# Antibody Fv variants against a bacterial regulatory protein

The target was a regulatory protein from Gammaproteobacteria: MILIKIIRGFISTKQSYLMKFRKCSSFETLEKVFERLCEKNSGVASLEISGAYDHRKAELTMKKLYDKVPASVWTFVRE

The starting Fv, with heavy (H:) and light (L:) chains each numbered sequentially, was: VH: QVQLVQSGAEVKKPGSSVKVSCKASGYSIFDYLIEWVRQAPGQGLEWMGIIRPKYDNEDYNQRFKGRVTITADESTSTAYMELSSLRSEDTAVYYCARYSHRRGVVQELWGQGTLVTVSS VL: DIVMTQTPLSLSVTPGQPASISCRSSQSLLPIHLPPVLHWYLQKPGQSPQLLIYEVSNRYSGVPDRFSGSGSGTDFTLKISRVEAEDVGVYYCMQLLQTPRTFGQGTKLEIK

This is the structural model for those sequences.
Amino acid sequence: MILIKIIRGFISTKQSYLMKFRKCSSFETLEKVFERLCEKNSGVASLEISGAYDHRKAELTMKKLYDKVPASVWTFVRE
Amino acid sequence: QVQLVQSGAEVKKPGSSVKVSCKASGYSIFDYLIEWVRQAPGQGLEWMGIIRPKYDNEDYNQRFKGRVTITADESTSTAYMELSSLRSEDTAVYYCARYSHRRGVVQELWGQGTLVTVSS
Amino acid sequence: DIVMTQTPLSLSVTPGQPASISCRSSQSLLPIHLPPVLHWYLQKPGQSPQLLIYEVSNRYSGVPDRFSGSGSGTDFTLKISRVEAEDVGVYYCMQLLQTPRTFGQGTKLEIK
Repeated sequence: MILIKIIRGFISTKQSYLMKFRKCSSFETLEKVFERLCEKNSGVASLEISGAYDHRKAELTMKKLYDKVPASVWTFVRE
Repeated sequence: QVQLVQSGAEVKKPGSSVKVSCKASGYSIFDYLIEWVRQAPGQGLEWMGIIRPKYDNEDYNQRFKGRVTITADESTSTAYMELSSLRSEDTAVYYCARYSHRRGVVQELWGQGTLVTVSS
Repeated sequence: DIVMTQTPLSLSVTPGQPASISCRSSQSLLPIHLPPVLHWYLQKPGQSPQLLIYEVSNRYSGVPDRFSGSGSGTDFTLKISRVEAEDVGVYYCMQLLQTPRTFGQGTKLEIK
């Protein structure tokens, strides 16, 4: 219990949102979850929410998980 | 009107460095991809690298990795390419380009190019 | 690195006649999960390169419909149905499948 809480304390805010978005296996589901989070955040995405959302879009596009999305991959991500 | 305006021509000695700027007017470079491509006189195009300024995330052509640094300054909407340990073979026109693909619309803009001449 | 080979390297065309430029890659540009990642560029005399065709066959905004692209795998073609004086310049194909991104050697189009 305490160890699990300590480990979670090292996860960044962006990483927390990314773990949530990784539950989405489609662009449609990802978009709905993203919109819901933006609504809770006064209609705008923070850098952490938008960064995690973009990261997951790249993963769905490339059908691959990344620790860090390579810069050249962003060409293929449709916005 | 959106434009990419590059710094002026430079004459450099072998062994020195050059830093070429690429300024976006009218738009921030924060949400775009910036690529660098060079063209030696009378030659074809050679890709140097790419940056995603929002994430300060770069990829380089391995031929240049030890000598090329690509950066961006979000506050001035300016990207930079620095090439160190210059050789005569580095004489070229250096281009920056901005790419986006949003809502089915592809946009790509090129700077006017910067001639860098390396001679002793 | 993926090598892109263009043929011909030079092309002289009478106005109104068709032109065709071939681009061949050293390995297939059809990844399992991506669309074909091949673009065509035109560099007019004294100008920066400009995008003509993206993803093999899509015309960039403002590009006349006399330009068309086709191909798959390792073999790609740019066609101009009726060459005009404004089409003069050097044409490049470029692959985006792998880093480094690489261009063909270029095809210089001239008017007879």

Every structure and every effect on binding described here was predicted by computation, not measured.

## The CDR3 loops and the contacts around target Ala71 and Ser72

The first variant combined H:R102H, H:R103Y and L:T99L, and it ranked worse than the starting design, which remained the reference. In that design, H:Arg102 formed a salt bridge with target Glu79, H:Arg103 bonded to the same residue backbone to backbone, and L:Thr99 hydrogen-bonded to target Ser72. The variant could not be placed reliably. It gave up two arginines and a hydroxyl together, so the cost could not be assigned to one edit.

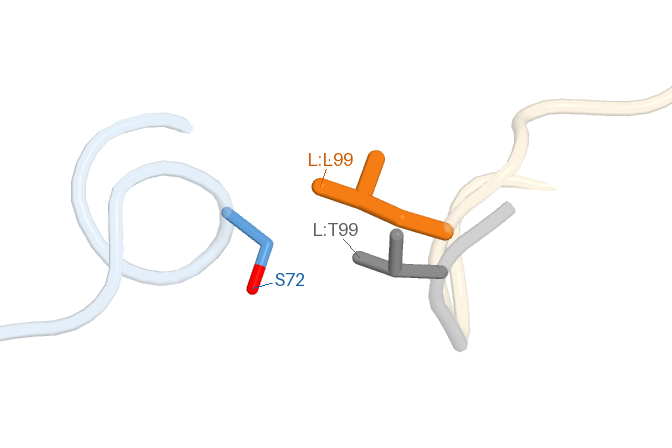
L:T99L is shown beside target Ser72, with the old side chain gray, the new one orange and the target blue. Dashes in these pictures mark polar contacts in a single prediction; the text goes by what most predictions agree on, which may be fewer bonds.

Predicted affinity also decreased with H:N57D, L:I32L and L:L34R. H:Asn57 had hydrogen-bonded to the backbone of target Val69 and Ala71, L:Leu34 had rested against target Met62 and Phe76, and L:Ile32 had no lasting contact. No dependable pose emerged, but aspartate lacks the amide's donor group, and arginine would have brought charge to a hydrophobic patch. Either could have hurt.

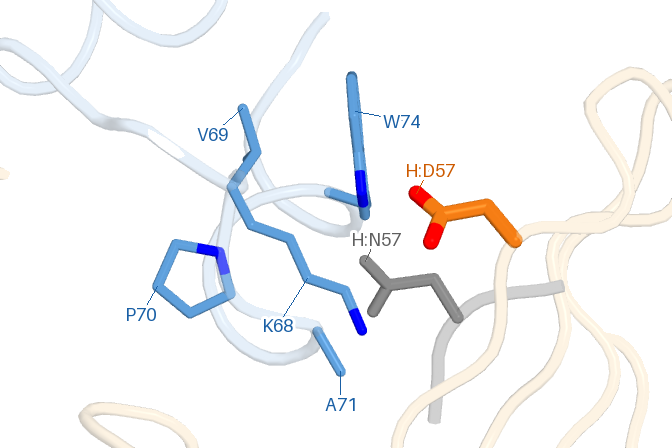
H:N57D is shown with target Lys68, Val69, Pro70, Ala71 and Trp74.

With H:F30T, H:R102L and L:R101Y, the design ranked far worse. L:Arg101 had hydrogen-bonded to target Thr75 and the backbone of target Ser72, a double role that suits a guanidinium better than a phenol. Leucine at H:102 could not keep the salt bridge, while H:Phe30 had no steady contact to lose. The new pose was too uncertain to show which change mattered.

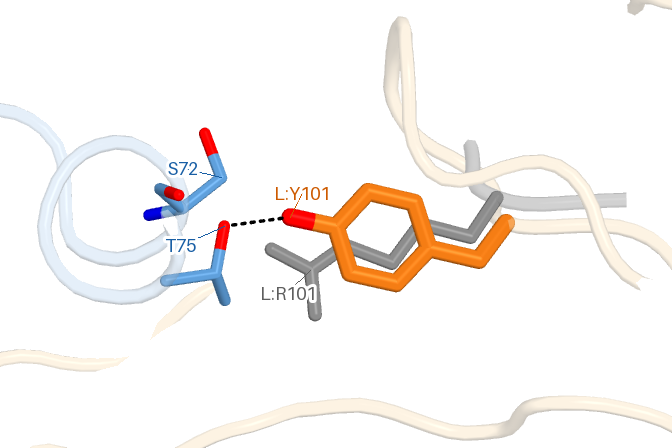
L:R101Y appears next to target Ser72 and Thr75.

H:N57T, L:P31K and L:T99V together increased predicted affinity, and this variant became the reference. H:Thr57 still lay against target Ala71 and bonded to its backbone, but gave up the contacts with target Lys68 and Val69. Nearby, H:Asp56 gained a backbone hydrogen bond to target Lys68, and H:Arg52 took up packing against target Ala71 as H:Asp59 lost it. L:Val99 only grazed target Ser72, and L:Lys31, like the proline, made no steady contact. A better seating of CDR-H2 may explain the gain, although no edit was tested alone.

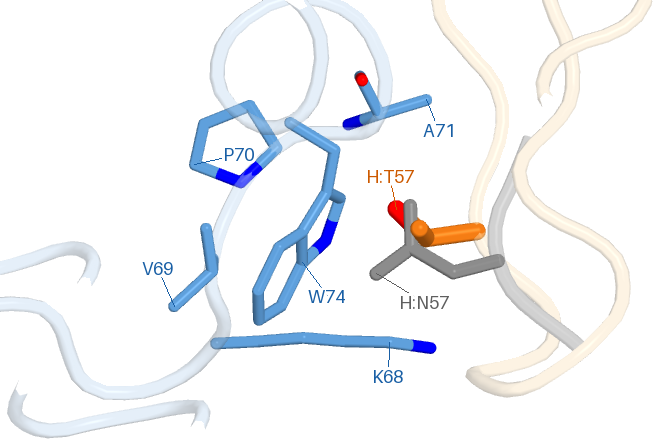
H:N57T is drawn with the target stretch from Lys68 to Ala71, plus Trp74.

## The light chain at target Met62 and Phe76

The variant carrying L:H33L, L:V37M and L:L96W ranked worse. In the reference, L:His33 touched target Met62 and Lys63 and hydrogen-bonded to the Met62 backbone, whereas leucine kept only the Lys63 contact. L:Met37 stayed on target Phe76, but L:Trp96 met target Thr75 instead of Phe76. Packing was gained at L:Leu97, L:Arg101 and H:Arg102, and lost between H:Arg52 and target Ala71. The new contacts apparently did not repay what was given up.

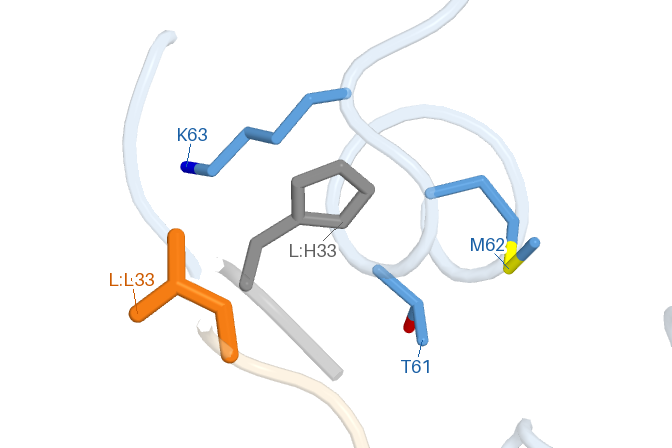
L:H33L is shown with target Thr61, Met62 and Lys63.

## The surface from target Lys68 to Thr75 and its flanks

H:L33Y, H:K54Y and H:T57E brought a large decrease in predicted affinity. H:Leu33 had nestled against target Trp74 and Thr75, H:Lys54 had paired with target Asp54, and H:Thr57 had bonded to the backbone of target Ala71. Without a trustworthy pose, crowding by the tyrosine at H:33, the missing salt bridge and the new charge at H:57 all remained possible causes.

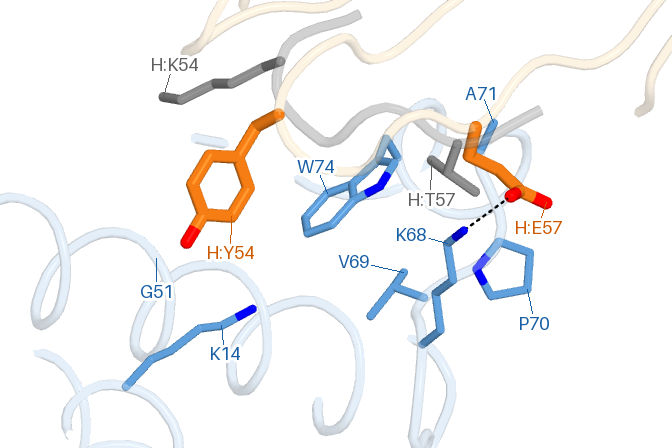
H:T57E and H:K54Y are drawn among target residues including Gly51, Lys68, Ala71 and Trp74.

Next came H:L33N, H:T57K and L:E55W, which ranked far worse. The model gave no reliable placement. Asparagine put a polar amide where leucine had met the ring of target Trp74, and tryptophan removed the acid that had paired L:Glu55 with target Arg78. Both charges had now fared poorly at H:57, though always alongside other substantial edits.

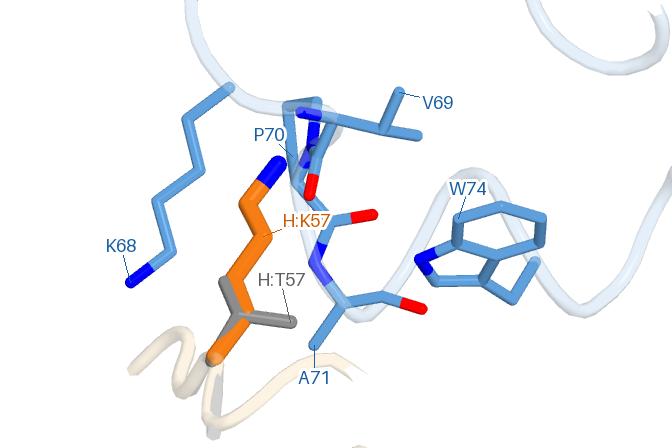
H:T57K, with the variant laid onto the earlier design's pose, is shown near target Lys68 to Ala71 and Trp74.

Predicted affinity fell steeply for H:L33M, L:V37F and L:E55W, again without a credible pose. Methionine kept H:33 hydrophobic but changed its shape, and phenylalanine added bulk where L:Val37 already reached target Phe76. Because this variant shared L:E55W with the previous one, that tryptophan could have contributed to both losses.

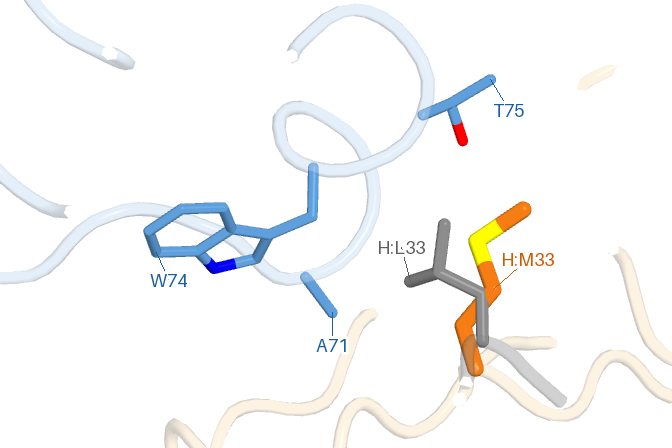
H:L33M, overlaid on the earlier design's pose, is shown with target Ala71, Trp74 and Thr75.

The combination of H:D56L, H:T57V and H:Y99D ranked far worse. H:Leu56 lost the backbone hydrogen bond to target Lys68. H:Val57 touched target Lys68 and Ala71 but, lacking a hydroxyl, made no bond to the Ala71 backbone. H:Asp99 scarcely reached target Thr75, where the tyrosine had packed. Further along CDR-H3, H:His101 and H:Arg103 lost their backbone bonds to target Glu79, and H:His101 left target Arg78, suggesting that the loop as a whole had been disturbed.

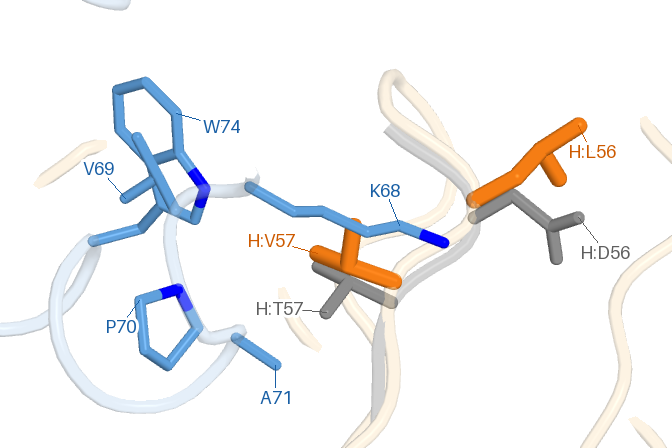
H:T57V and H:D56L are shown beside target Lys68 to Ala71 and Trp74.

A large decrease in predicted affinity followed H:R52V, H:T57M and H:R103N. H:Val52 still met target Ala71 and Trp74 but could not form the salt bridge to target Glu79, and H:Asn103 lost the backbone bond to that same glutamate. H:Met57 spread over target Lys68, Val69 and Ala71, and H:Asp59 regained its Ala71 packing, but the hydrogen bonds from H:56 and H:57 disappeared. Losing several polar contacts at once probably outweighed the extra packing.

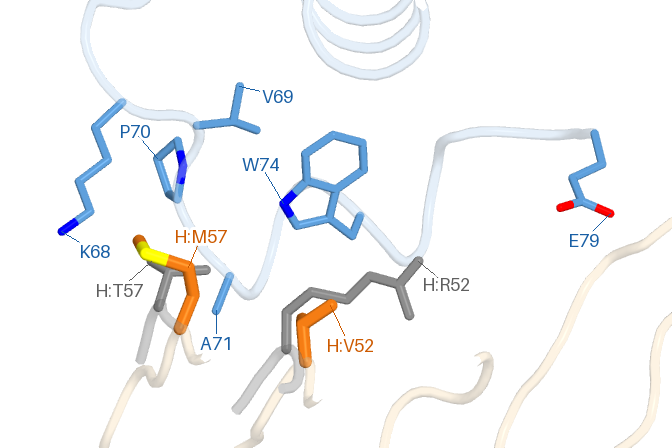
H:T57M and H:R52V appear with target Lys68 to Ala71, Trp74 and Glu79.

H:L33Q, H:Y99Q and L:R101H left the design ranking far worse. All three original residues had contacted target Thr75, the heavy-chain pair by packing and L:Arg101 by a hydrogen bond. The pose was unresolved, but two flexible amides and a shorter histidine were plausibly a poor replacement for that enclosure.

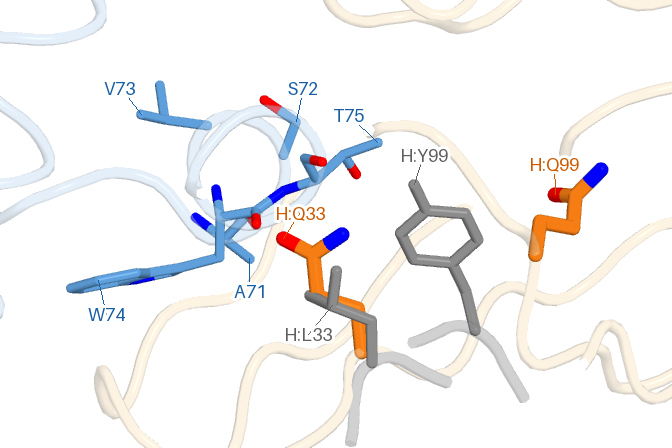
H:L33Q and H:Y99Q, laid onto the earlier design's pose, are drawn with target Ala71 through Thr75.

With H:D56N, L:H33L and L:R101L, predicted affinity decreased sharply. The variant had no well-defined pose. The contact of H:Asp56 with target Lys68 was a backbone bond that asparagine might have kept, but neither leucine side chain could replace the hydrogen bonds to target Met62, Ser72 and Thr75. Three different replacements of L:Arg101 had now accompanied large losses, which implicated that arginine without isolating it.

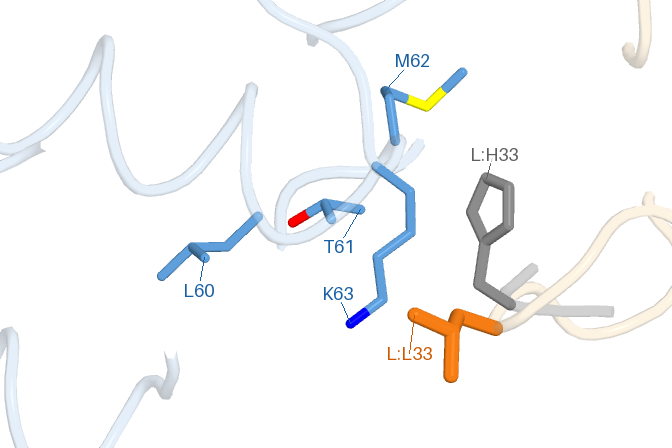
L:H33L is superposed on the earlier design's pose, next to target Leu60 through Lys63.

## The target's C-terminal Arg78 and Glu79

The variant with H:R103K, L:E55D and L:L96I ranked about level with the reference and was not kept. L:Ile96 preserved the packing on target Phe76. The shorter L:Asp55 lost the salt bridge to target Arg78, and H:Lys103 merely brushed target Glu79. Those polar contacts seemed to be worth little here, perhaps because water competes well for partners at a chain end.

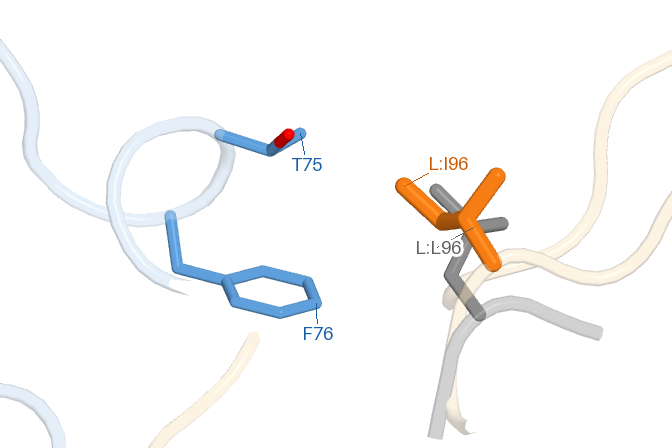
L:L96I is shown with target Thr75 and Phe76.

H:L33I, H:H101N and L:H33Y left predicted affinity essentially unchanged, so the reference stood. H:Ile33 covered target Trp74 and Thr75 as leucine had. H:Asn101 kept the backbone bond to target Glu79 but no longer lay against target Arg78, and L:Tyr33 touched target Met62 and Lys63 without the histidine's hydrogen bond. Elsewhere, L:Arg101 gained packing on target Thr75 and H:Arg103 lost its backbone bond. Preserving the hydrophobic contacts may have been enough to hold the ranking.

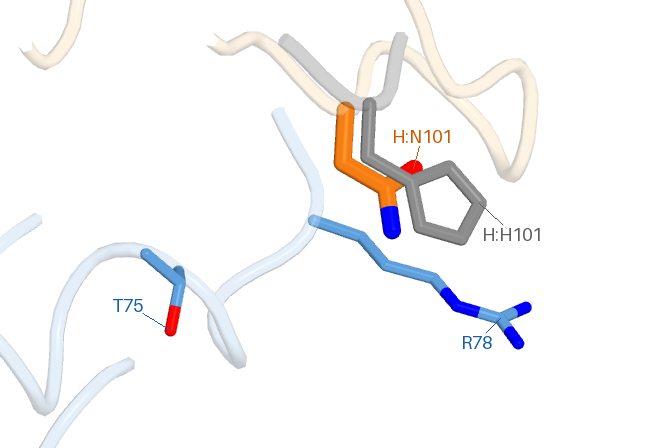
H:H101N is drawn with target Thr75 and Arg78.

Combining H:R52N, H:E58T and H:H101N gave a variant that ranked better and became the reference. H:Asn52 stayed against target Trp74 while giving up target Ala71 and the salt bridge to target Glu79. H:Thr58, like the glutamate, hardly touched target Ala71, and H:Asn101 behaved as in the previous variant. H:Thr57 exchanged its hydrogen bond for packing on target Lys68. These changes, mostly losses, did not explain the improvement, but they showed that the H:Arg52 salt bridge was dispensable.

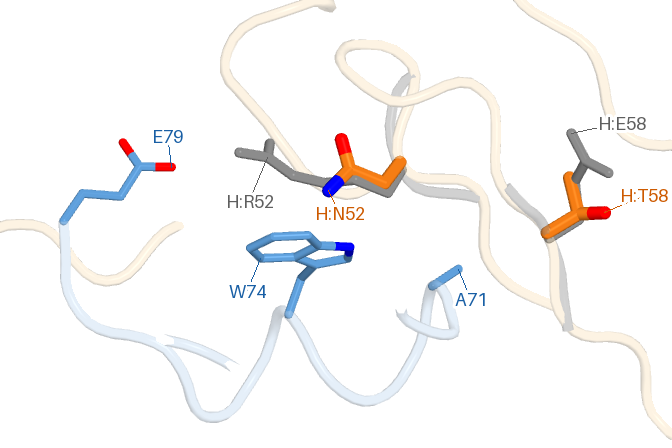
H:R52N and H:E58T appear with target Ala71, Trp74 and Glu79.

## CDR-L1 and the heavy-chain loops

Predicted affinity held roughly steady with H:G104D, L:I32P and L:H33Y, and these edits were not carried forward. H:Asp104 only skimmed target Arg78, as glycine had, and L:32 still had no stable contact. L:Tyr33 reached target Met62 as well as Lys63, where the histidine in this reference met only Lys63, and H:Asn52 picked up target Ala71. For a second time, tyrosine at L:33 appeared tolerated without evident benefit.

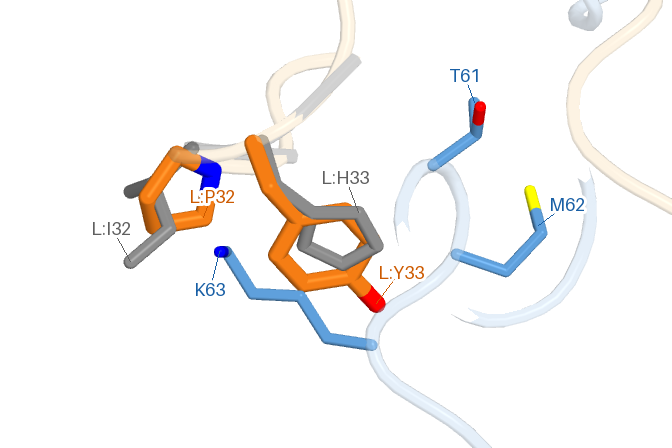
L:H33Y and L:I32P are shown near target Thr61, Met62 and Lys63.

H:Y99F, H:S100V and L:P36L increased predicted affinity, making this variant the reference. H:Tyr99 had leaned on target Thr75 and hydrogen-bonded to its backbone, yet none of the three new residues made a steady target contact. Instead, H:Asn101 packed against target Thr75, H:Arg102 bonded to it backbone to backbone, and H:Asn52 gained target Ala71. The bonds from H:Asn101 and H:Arg102 to target Glu79 were lost, as was the salt bridge from H:Lys54 to target Asp54. The benefit was probably indirect, through a rearrangement of CDR-H3.

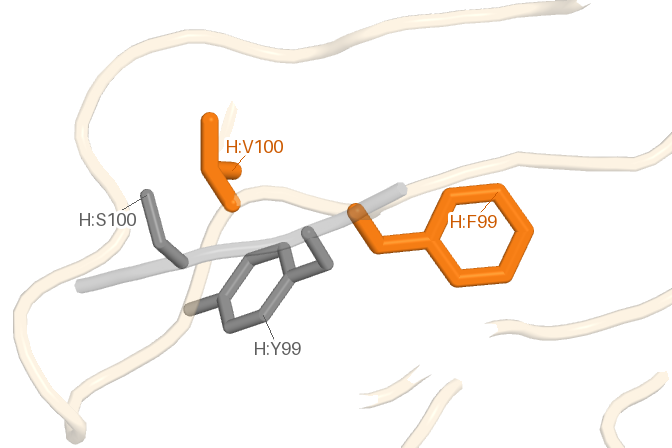
H:Y99F and H:S100V are shown with the old binder laid onto the new pose and no target residue close enough to draw.

The variant bearing H:L33V, H:T57L and L:L34F ranked far worse and could not be positioned with confidence. Valine may have been too short to fill the place of H:Leu33 against target Trp74 and Thr75. Leucine added bulk where H:Thr57 met target Lys68 and Ala71, as did phenylalanine where L:Leu34 met target Met62 and Phe76. All three new residues were hydrophobic, so a mismatch of size or shape was a plausible cause.

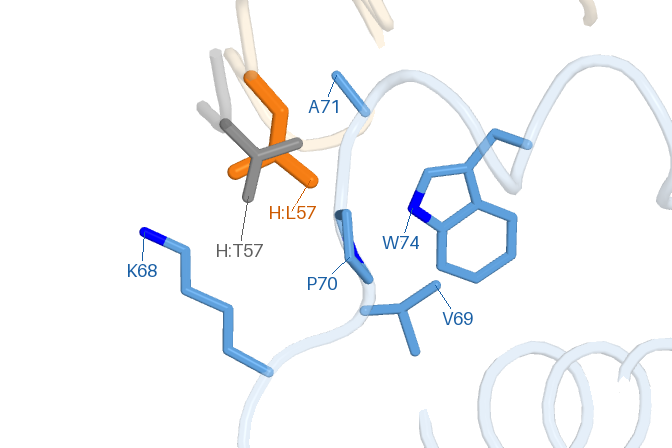
H:T57L is drawn beside target Lys68 to Ala71 and Trp74.

## The whole interface

The best design carried H:R52N, H:N57T, H:E58T, H:Y99F, H:S100V, H:H101N, L:P31K, L:P36L and L:T99V. It ranked far better than the start, and its interface was predicted with confidence.

Its sequence was: VH: QVQLVQSGAEVKKPGSSVKVSCKASGYSIFDYLIEWVRQAPGQGLEWMGIINPKYDTTDYNQRFKGRVTITADESTSTAYMELSSLRSEDTAVYYCARFVNRRGVVQELWGQGTLVTVSS VL: DIVMTQTPLSLSVTPGQPASISCRSSQSLLKIHLPLVLHWYLQKPGQSPQLLIYEVSNRYSGVPDRFSGSGSGTDFTLKISRVEAEDVGVYYCMQLLQVPRTFGQGTKLEIK

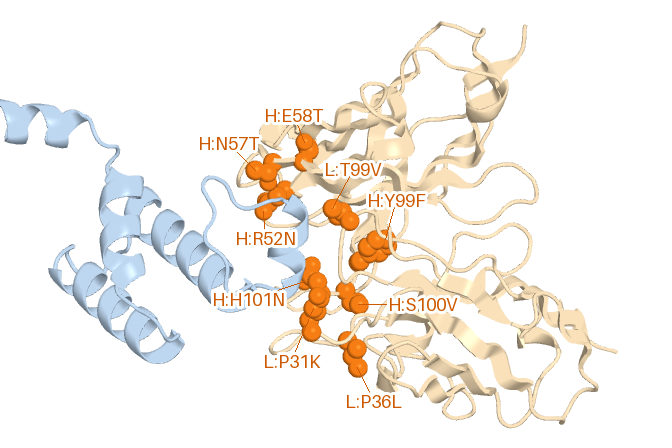
The final complex is shown with the target pale blue, the binder pale orange and the side chains that differ from the start as orange spheres.

The predictions favored a closely fitted surface around target Ala71 to Phe76. At H:33, against target Trp74 and Thr75, they favored leucine or the equally sized isoleucine. H:Ile50 covered target Ala71 and Ser72, while the compact polar residues H:Asn52 and H:Thr57 also met Ala71. On the light chain, L:Leu34, L:Pro35 and L:Val37 offered modest aliphatic surfaces to target Phe76, and histidine or tyrosine at L:33 suited target Lys63.

The favored polar contacts came from H:Asp59, bonded to target Ser72 and the Ala71 backbone, and H:Tyr55, bonded to target Asp54 and resting on target Trp74. In CDR-H3, the backbone of H:Arg102 paired with that of target Thr75. The long, positive H:Arg103 bridged target Asp54 and Glu79 and lay along target Trp74 and Val77, despite the like charge of nearby target Lys57. Several of the original salt bridges proved expendable, and edits outside direct contact could help.

Since edits always came in threes, the cautions for single positions remain inferences. The predictions disfavored polar, aromatic, unbranched or shorter residues at H:33, charged or purely hydrophobic ones at H:57, and extra bulk at L:34, L:37, L:55 and L:96. They also favored keeping arginine at L:101, even though it was no longer among the final design's contacts.